Biochemist: How does an antibody grip a site where small hydrophobic side chains sit among charged loops and exposed backbone? The target is NAD(P)H-quinone oxidoreductase subunit I, and the starting binder is an Fv.

Target: MRGVNELAEVRVFGEKCKSCGLCVAVCPRQVLAIGDKANSRGYYTVVAADQENCAGCALCGLMCPDIALEVYKES

Starting Fv: VH: QVQLVQSGAEVAKPGTSVKLSCKASGYTFDNSAIQWVKQRPGQGLEWIGTIAPLFGVAGYAQKFQGKATLTADKSSKTVYMHLSSLASEDSAVYYCARRELRPKPHPEYWGQGTSVTVSS VL: DIVMTQSHLSMSTSLGDPVSITCKASQDIIKFVAWYQQKPGQSPRRLIYSASRRDIGVPDRFTGSGAGTDFTFTISSVQAEDLAVYYCQQHDSLPVTFGGGTKLEIK

Computed backbone of the complex, before any changes:
């Protein structure tokens, strides 16, 4: 039984995002995508397109060079 | 149309290195990621790693840490994979494949593959 | 690493018949399985992902099902061009891993 009562969430701080795309590419469950809205610097930011699939592994946050993502896992 | 054209076949001696290329066209190079996959006869397919070319940031399977290094050249729209310390188990066909980063559905696009033969 | 097992190395079928190829994961991967087709001399092509979602341009005769650890890929009416090796792939966690492949032969 995996995570039935554990909820995980990835939170994107859009103003830090520079649209590099690595977090999208490495997420095997395809939780993330490059959205269609730009931040104040003109970068299209990452969005949590399928938040309920997030496992809370935090790989996206660890790999983000701009520290634009945080992963929360309820415990 | 999206195209990924990979470099030609390589024959190399053990202990040497090789650098494979994957040239992209038909899409915005910075908006996609390129993954690399190894295929040995009888061994199936193995994911090596993925590079996001905008900043040249890459992630790797642990098995390929130290073996493979991914880089990107934005001016030529080309991704490279460097394989070091070649051994017989590195003989394989290596594919690059485009990973779409936007939510719209698209086909997954693959290069034609590059054969690497390590021979003594 | 998650091991994906395809118990049949090859299967033989006739044109127009249904065929099903199975894949077992070493742990619960919910629905995060993809199916790839590789025709002789060609690069792989993803047909199905997330167990049952068909990629764009993939004919309706290709379907996928299953959950947890047991997954099935079905061709409802086999065509001559379906001669290929079929691989399952888990995309639940990194590193993504593939099954060993099942070769479909057409009589």
């Amino acid at each position: 039984m995996r995570g039935v009562n554990e909820l995980a969430e990835v939170r994107v701080f859009g103003e830090k995002c520079k649209s590099c795309g690595l977090c999208v590419a490495v997420c095997p469950r395809q939780v993330l995508a490059i959205g269609d809205k730009a931040n104040s610097r003109g970068y299209y930011t990452v969005v949590a397109a399928d938040q309920e699939n997030c496992a809370g592994c935090a790989l996206c946050g660890l790999m983000c060079p701009d520290i634009a993502l945080e992963v929360y896992k309820e415990s | 149309q999206v195209q990924l054209v990979q470099s030609g076949a390589e024959v190399a001696k053990p202990g040497t290195s090789v650098k494979l290329s994957c040239k992209a066209s038909g899409y915005t190079f910075d908006n996609s990621a390129i993954q690399w996959v190894k295929q040995r006869p009888g061994q199936g397919l193995e994911w090596i790693g993925t590079i996001a070319p905008l900043f040249g940031v890459a992630g790797y399977a642990q098995k390929f840490q130290g073996k493979a290094t991914l880089t990107a050249d934005k001016s030529s729209k080309t991704v490279y994979m460097h394989l070091s310390s070649l051994a017989s188990e590195d003989s394989a066909v290596y594919y690059c494949a485009r990973r779409e980063l936007r939510p719209k559905p698209h086909p997954e696009y693959w290069g034609q593959g590059t054969s690497v033969t390590v021979s003594s | 690493d998650i091991v994906m097992t395809q118990s049949h190395l090859s299967m033989s079928t006739s044109l127009g018949d249904p065929v099903s190829i199975t894949c077992k994961a070493s742990q619960d991967i919910i629905k995060f399985v993809a199916w790839y087709q590789q025709k002789p001399g060609q690069s792989p092509r993803r047909l199905i992902y997330s167990a049952s979602r068909r990629d764009i341009g993939v004919p309706d005769r290709f379907t996928g099902s299953g959950a947890g650890t047991d997954f099935t890929f079905t061709i409802s009416s086999v065509q001559a061009e379906d001669l290929a090796v079929y691989y399952c792939q888990q995309h639940d966690s990194l590193p993504v891993t593939f099954g060993g492949g099942t070769k479909l032969e057409i009589k």

Structural biologist: It has to bury greasy surface without leaving polar groups unpaired. Every structure and binding effect here is predicted, not measured. Numbering is sequential along each chain, and each trial modifies the reference, the best design so far.

Biochemist: What does VL I30S do?

Structural biologist: It makes no real difference in silico. Trading a hydrophobic CDR-L1 side chain for a small polar one leaves the Fv as it began, without a reliable pose.

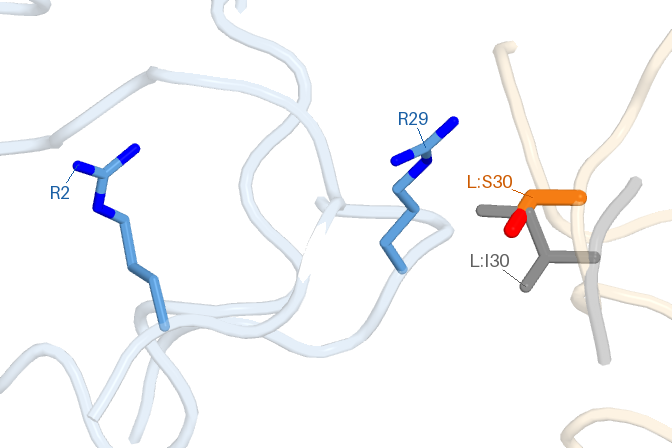
VL I30S near target R2 and R29, with old side chains gray, new ones orange and target residues blue. These views use one predicted model apiece and draw its polar contacts as dashes; the description keeps to bonds found in a majority of the models.

Biochemist: And VL Y49S/H91V?

Structural biologist: The pair underperforms in silico. It removes rings from the framework and CDR-L3, but neither design docks convincingly, so contacts can't explain the loss.

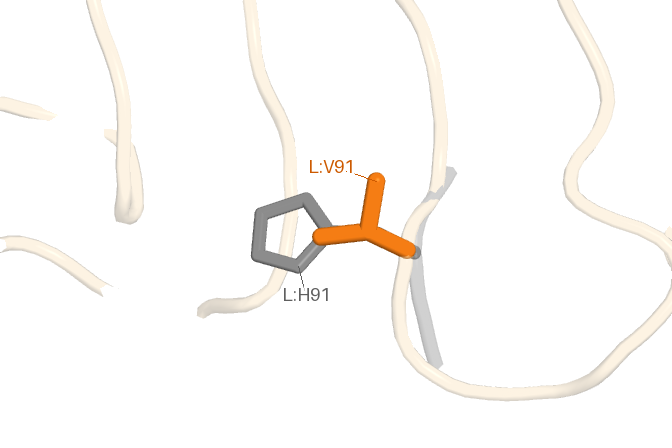
VL H91V, with the old binder laid onto the new pose and no target residue close enough to draw.

Biochemist: What about VL H91F/V96F?

Structural biologist: The modelled interaction gets weaker. With phenylalanines in CDR-L3, the placement remains too uncertain to interpret.

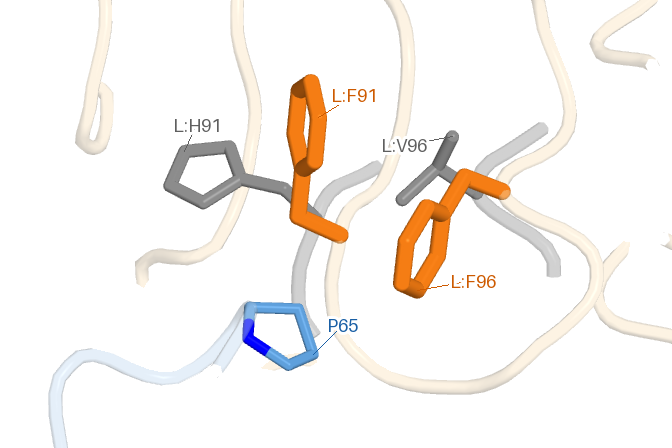
VL H91F/V96F near target P65, with the old binder laid onto the new pose.

Biochemist: VL H91M on its own?

Structural biologist: It underperforms in silico, still with no settled pose. This isolates the position: histidine is preferred to flexible, nonpolar methionine.

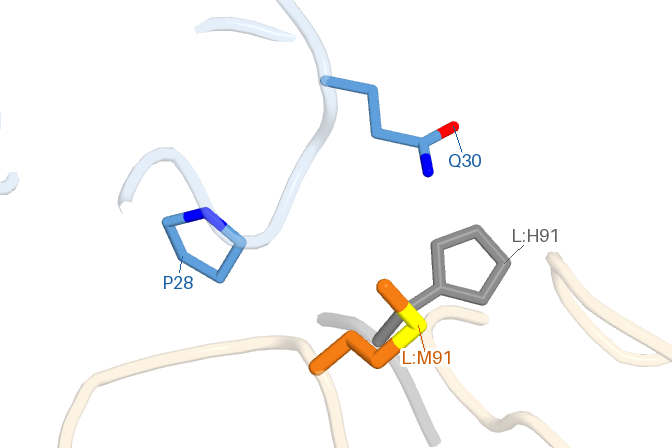
VL H91M near target P28 and Q30.

Biochemist: How does VH N31F/P103L fare?

Structural biologist: It outperforms the start in silico and becomes the reference. A credible pose appears, with VH F31 in CDR-H1 against target I34. In CDR-H3, L103 rests on target A33 and forms a backbone-to-backbone hydrogen bond with target I34. Leucine has the amide hydrogen that proline lacks, which may help it pair with this strand, though either swap could drive the gain.

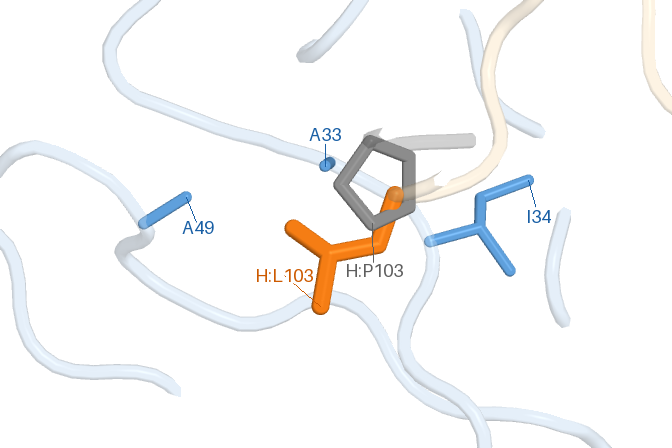
VH P103L beside target A33, I34 and A49.

Biochemist: What happens with VH L54F/VL H91P?

Structural biologist: The modelled interaction gets much weaker, and the pose is no longer dependable. In the reference, VH L54 contacts target S19, while VL H91 hydrogen-bonds to the backbone of target P28 and pairs its own backbone with that of target R29. Proline could disrupt those bonds, or phenylalanine could crowd the serine.

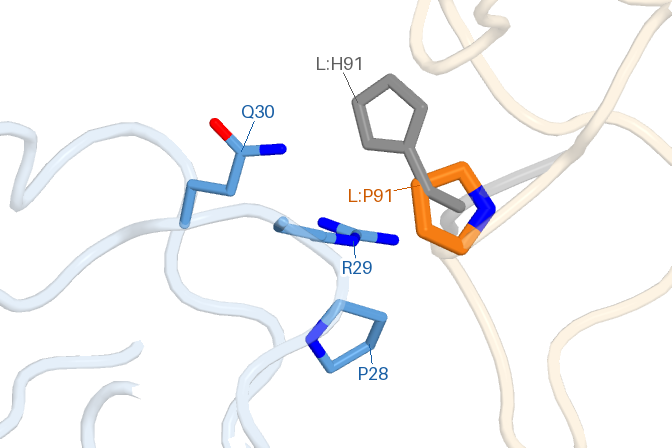
VL H91P laid onto the earlier pose, beside target P28, R29 and Q30.

Biochemist: And VL F32Y/D92R?

Structural biologist: It underperforms badly in silico and loses its defined pose. VL F32 normally lies against target R29 and N53, and VL D92 holds that arginine through a salt bridge and a backbone hydrogen bond. Reversing the charge plausibly turns attraction into repulsion, but the tyrosine may contribute.

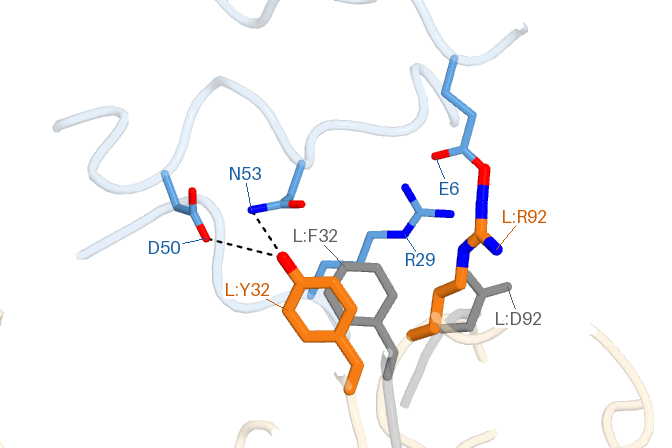
VL F32Y/D92R among target E6, R29, D50 and N53.

Biochemist: What comes of VH P53V?

Structural biologist: The modelled interaction gets stronger, so valine stays. Neither residue keeps a contact with the target, leaving the gain unexplained. Removing proline may let CDR-H2 settle differently.

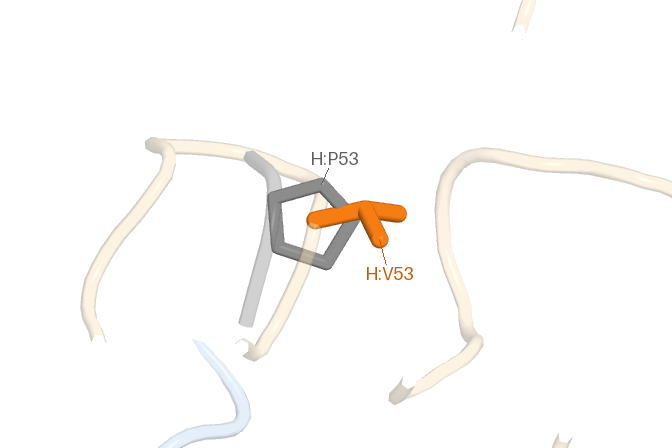
VH P53V, with no target residue close enough to draw.

Biochemist: How about VL K31R/S93R?

Structural biologist: The prediction is essentially unchanged, and the reference stands. VL R31 hydrogen-bonds to target N53, which lysine only grazed, while position 93 merely brushes target P28 either way. An extra hydrogen bond need not pay, perhaps because water already satisfies those groups.

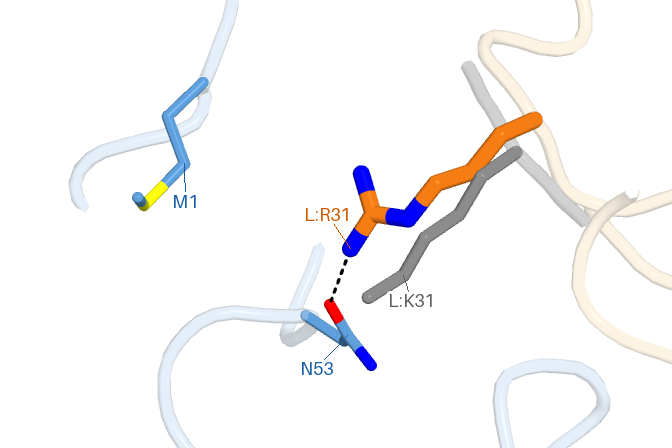
VL K31R near target M1 and N53.

Biochemist: What does VH V57A do?

Structural biologist: It outperforms the reference in silico and replaces it. Valine in CDR-H2 touched target C20 and L22. Alanine keeps only L22, but VH T50 now meets target A25. The smaller side chain seems to let neighboring residues seat better.

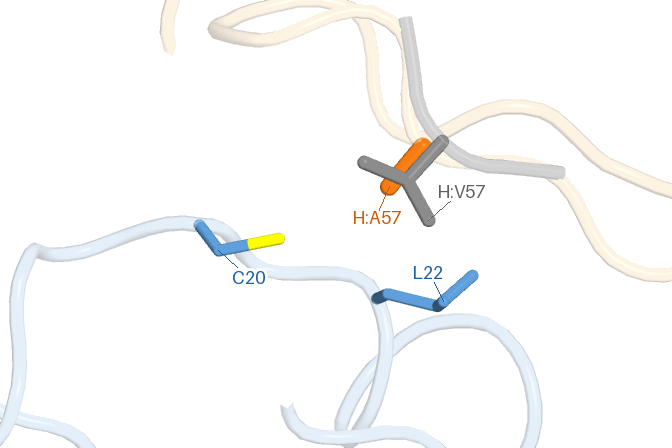
VH V57A beside target C20 and L22.

Biochemist: And VH R102Y/VL D28K?

Structural biologist: The pair falls far behind in silico, with no trustworthy pose. VH R102 had leaned on target I34, whereas VL D28 had no lasting contact. A rigid ring may fit poorly where arginine could bend, although the charge reversal can't be excluded.

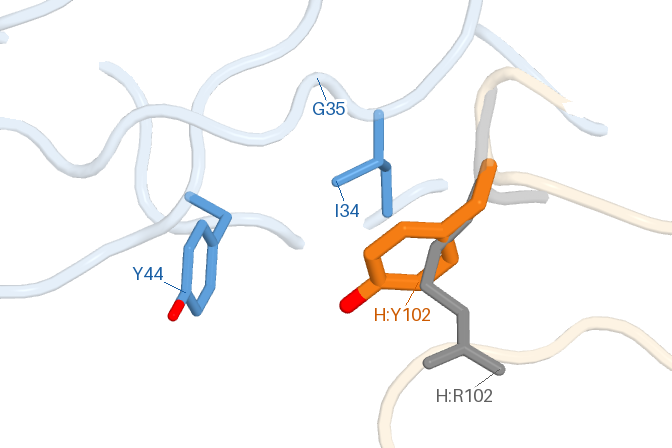
VH R102Y near target I34, G35 and Y44.

Biochemist: What about VH R99W/VL F32I?

Structural biologist: The modelled interaction gets far weaker, and the docking becomes uncertain. The swaps remove the guanidinium of VH R99, in CDR-H3, which hydrogen-bonded to the backbone of target V24, and the VL ring that covered target R29 and N53. Either might matter.

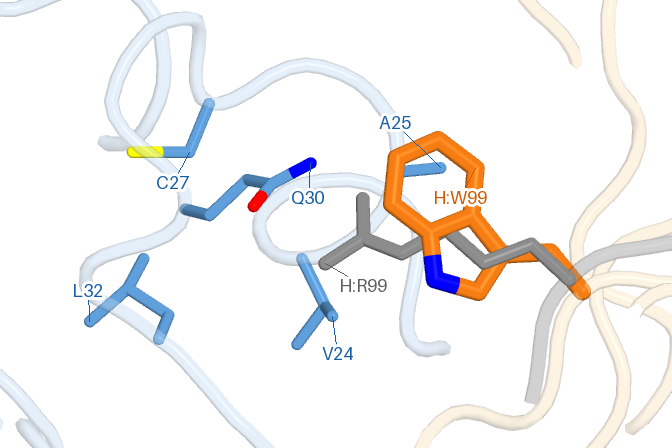
VH R99W near target V24, A25 and Q30.

Biochemist: And VH R99I/VL F32G?

Structural biologist: This also underperforms heavily in silico, without a clear pose. The same contacts are at stake, and glycine offers no side chain to replace the ring. The two positions remain confounded.

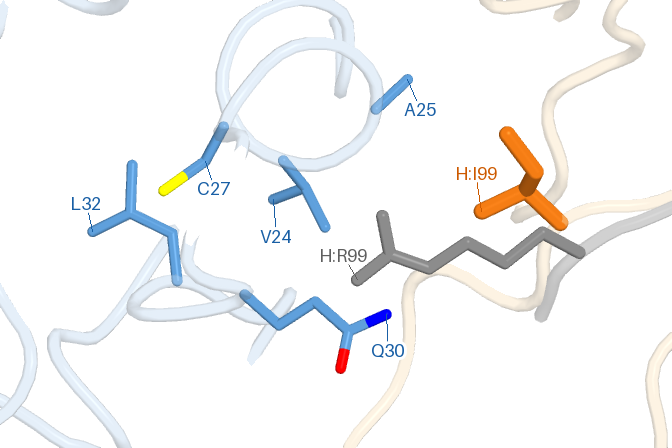
VH R99I near target V24, A25 and Q30.

Biochemist: Then VH R99T alone?

Structural biologist: It performs about equally in silico, so arginine stays. Threonine gives up the bond to target V24 and makes no persistent contact, suggesting that bond is dispensable. Suspicion for the preceding losses shifts toward VL F32, though tryptophan or isoleucine at VH 99 could be harmful too.

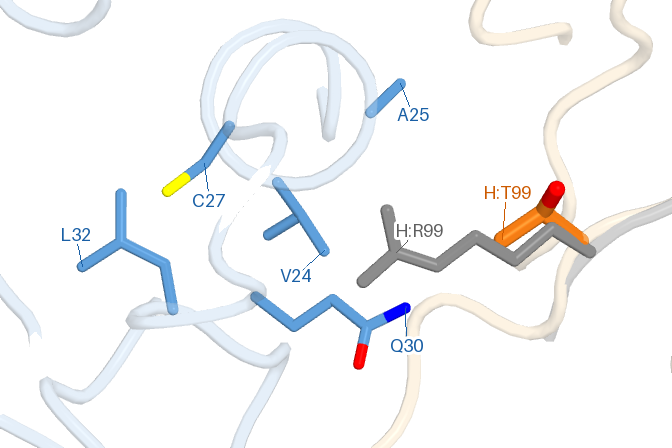
VH R99T near target V24, A25 and Q30.

Biochemist: How does VH F31L/A57V do?

Structural biologist: The modelled interaction gets weaker. VH L31 scarcely reaches target I34, and VH R102 loses its contact there. Valine regains target C20, but VH T50 leaves target A25. That mirrors the earlier alanine result, though the missing ring may also cost something.

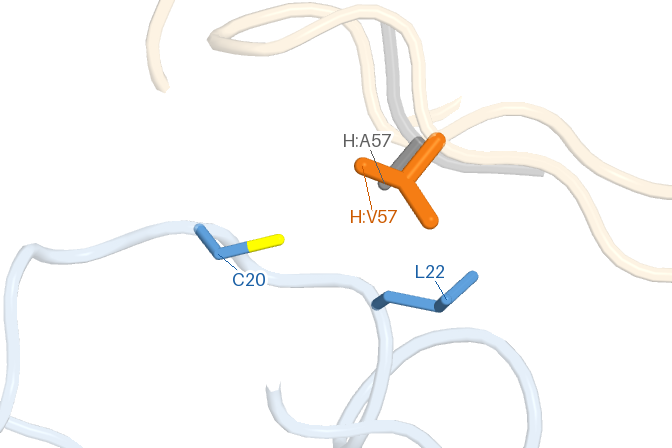
VH A57V beside target C20 and L22.

Biochemist: What if we revert with VH F31N/L103P?

Structural biologist: It underperforms by a wide margin in silico. Asparagine loses target I34, and proline still touches target A33 but lacks the backbone bond to I34. VH T50 also leaves target A25, and a new bond from VH R99 to that alanine's backbone doesn't compensate. The grip around target I34 appears central.

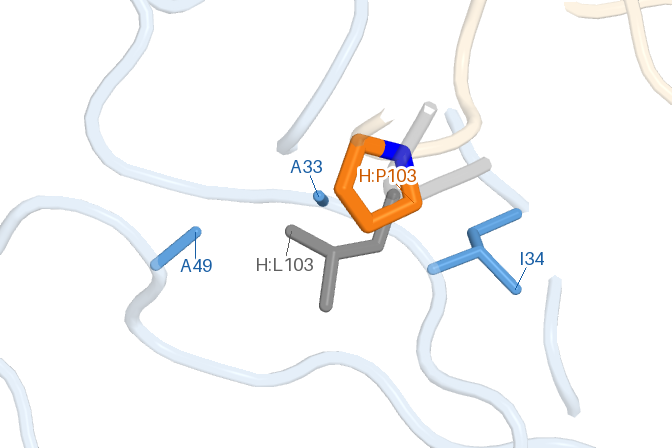
VH L103P beside target A33, I34 and A49.

Biochemist: And VH F55Y/H106K?

Structural biologist: This outperforms the reference in silico, and both swaps carry forward. VH Y55 retains the ring's packing on target K18 and C20 and adds a hydrogen bond to the K18 backbone. VL K31 also gains a bond to target N53. Position 106 stays off the target, so the hydroxyl is the likelier cause, though it isn't isolated.

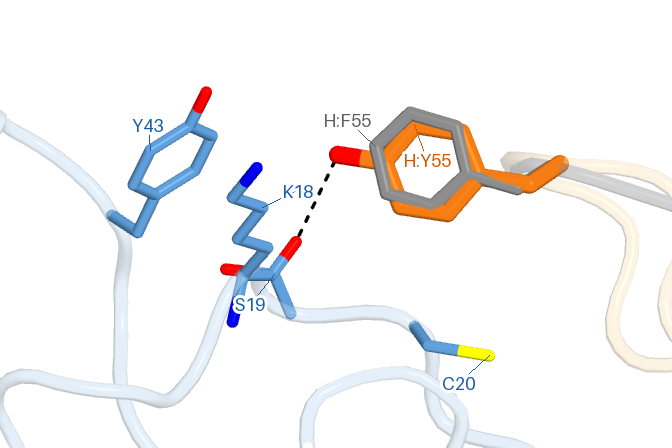
VH F55Y beside target K18, S19, C20 and Y43.

Biochemist: What does VH A58P/VL Y49F bring?

Structural biologist: The modelled interaction gets stronger, making this the reference. Before and after, VH 58 only skims target L22 and M63, and VL 49 only skims target Q30. VH R99 even loses its bond to target V24. Contacts don't explain the gain, though proline might stiffen CDR-H2.

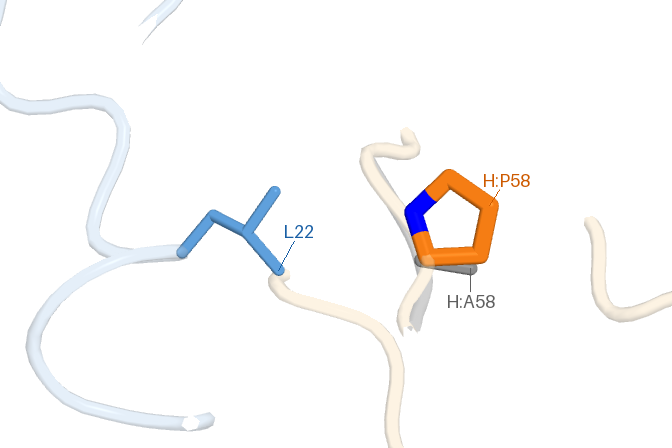
VH A58P near target L22.

Biochemist: Which design is best overall?

Structural biologist: That one, carrying VH N31F/P53V/F55Y/V57A/A58P/P103L/H106K and VL Y49F. It far outperforms the start in silico, with a confidently predicted interface.

Final Fv: VH: QVQLVQSGAEVAKPGTSVKLSCKASGYTFDFSAIQWVKQRPGQGLEWIGTIAVLYGAPGYAQKFQGKATLTADKSSKTVYMHLSSLASEDSAVYYCARRELRLKPKPEYWGQGTSVTVSS VL: DIVMTQSHLSMSTSLGDPVSITCKASQDIIKFVAWYQQKPGQSPRRLIFSASRRDIGVPDRFTGSGAGTDFTFTISSVQAEDLAVYYCQQHDSLPVTFGGGTKLEIK

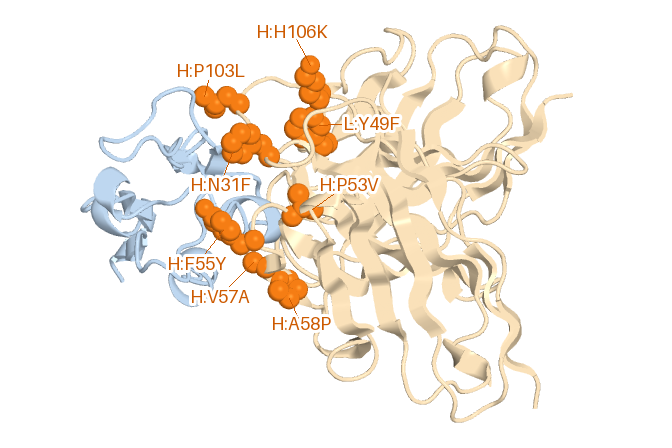
The final complex, with the target pale blue, the binder pale orange and side chains changed from the start as orange spheres.

Biochemist: So what does this target want from a binder?

Structural biologist: The predictions favor hydrophobic packing combined with hydrogen bonds to its backbone. VH F31 covers target I34 and Y44. VH L101 lies on target G21, V24, A25 and I34, and VH L103 on target A33, G35 and V47, with both leucines pairing their backbones with I34. In CDR-H2, they favor tyrosine at 55 against target K18 and C20, and a small residue at 57 beside target L22, supported by VH T50, A52 and L54.

On VL, they favor keeping F32, H91 and acidic D92 around target R29, with hydrophobic L94 on target V26, P28 and L59. They argue against extra bulk at VH 57 and, with the caveat that these swaps came in pairs, against proline at VH 103 or VL 91, a positive charge at VL 92, and losing the ring at VH 31 or VL 32.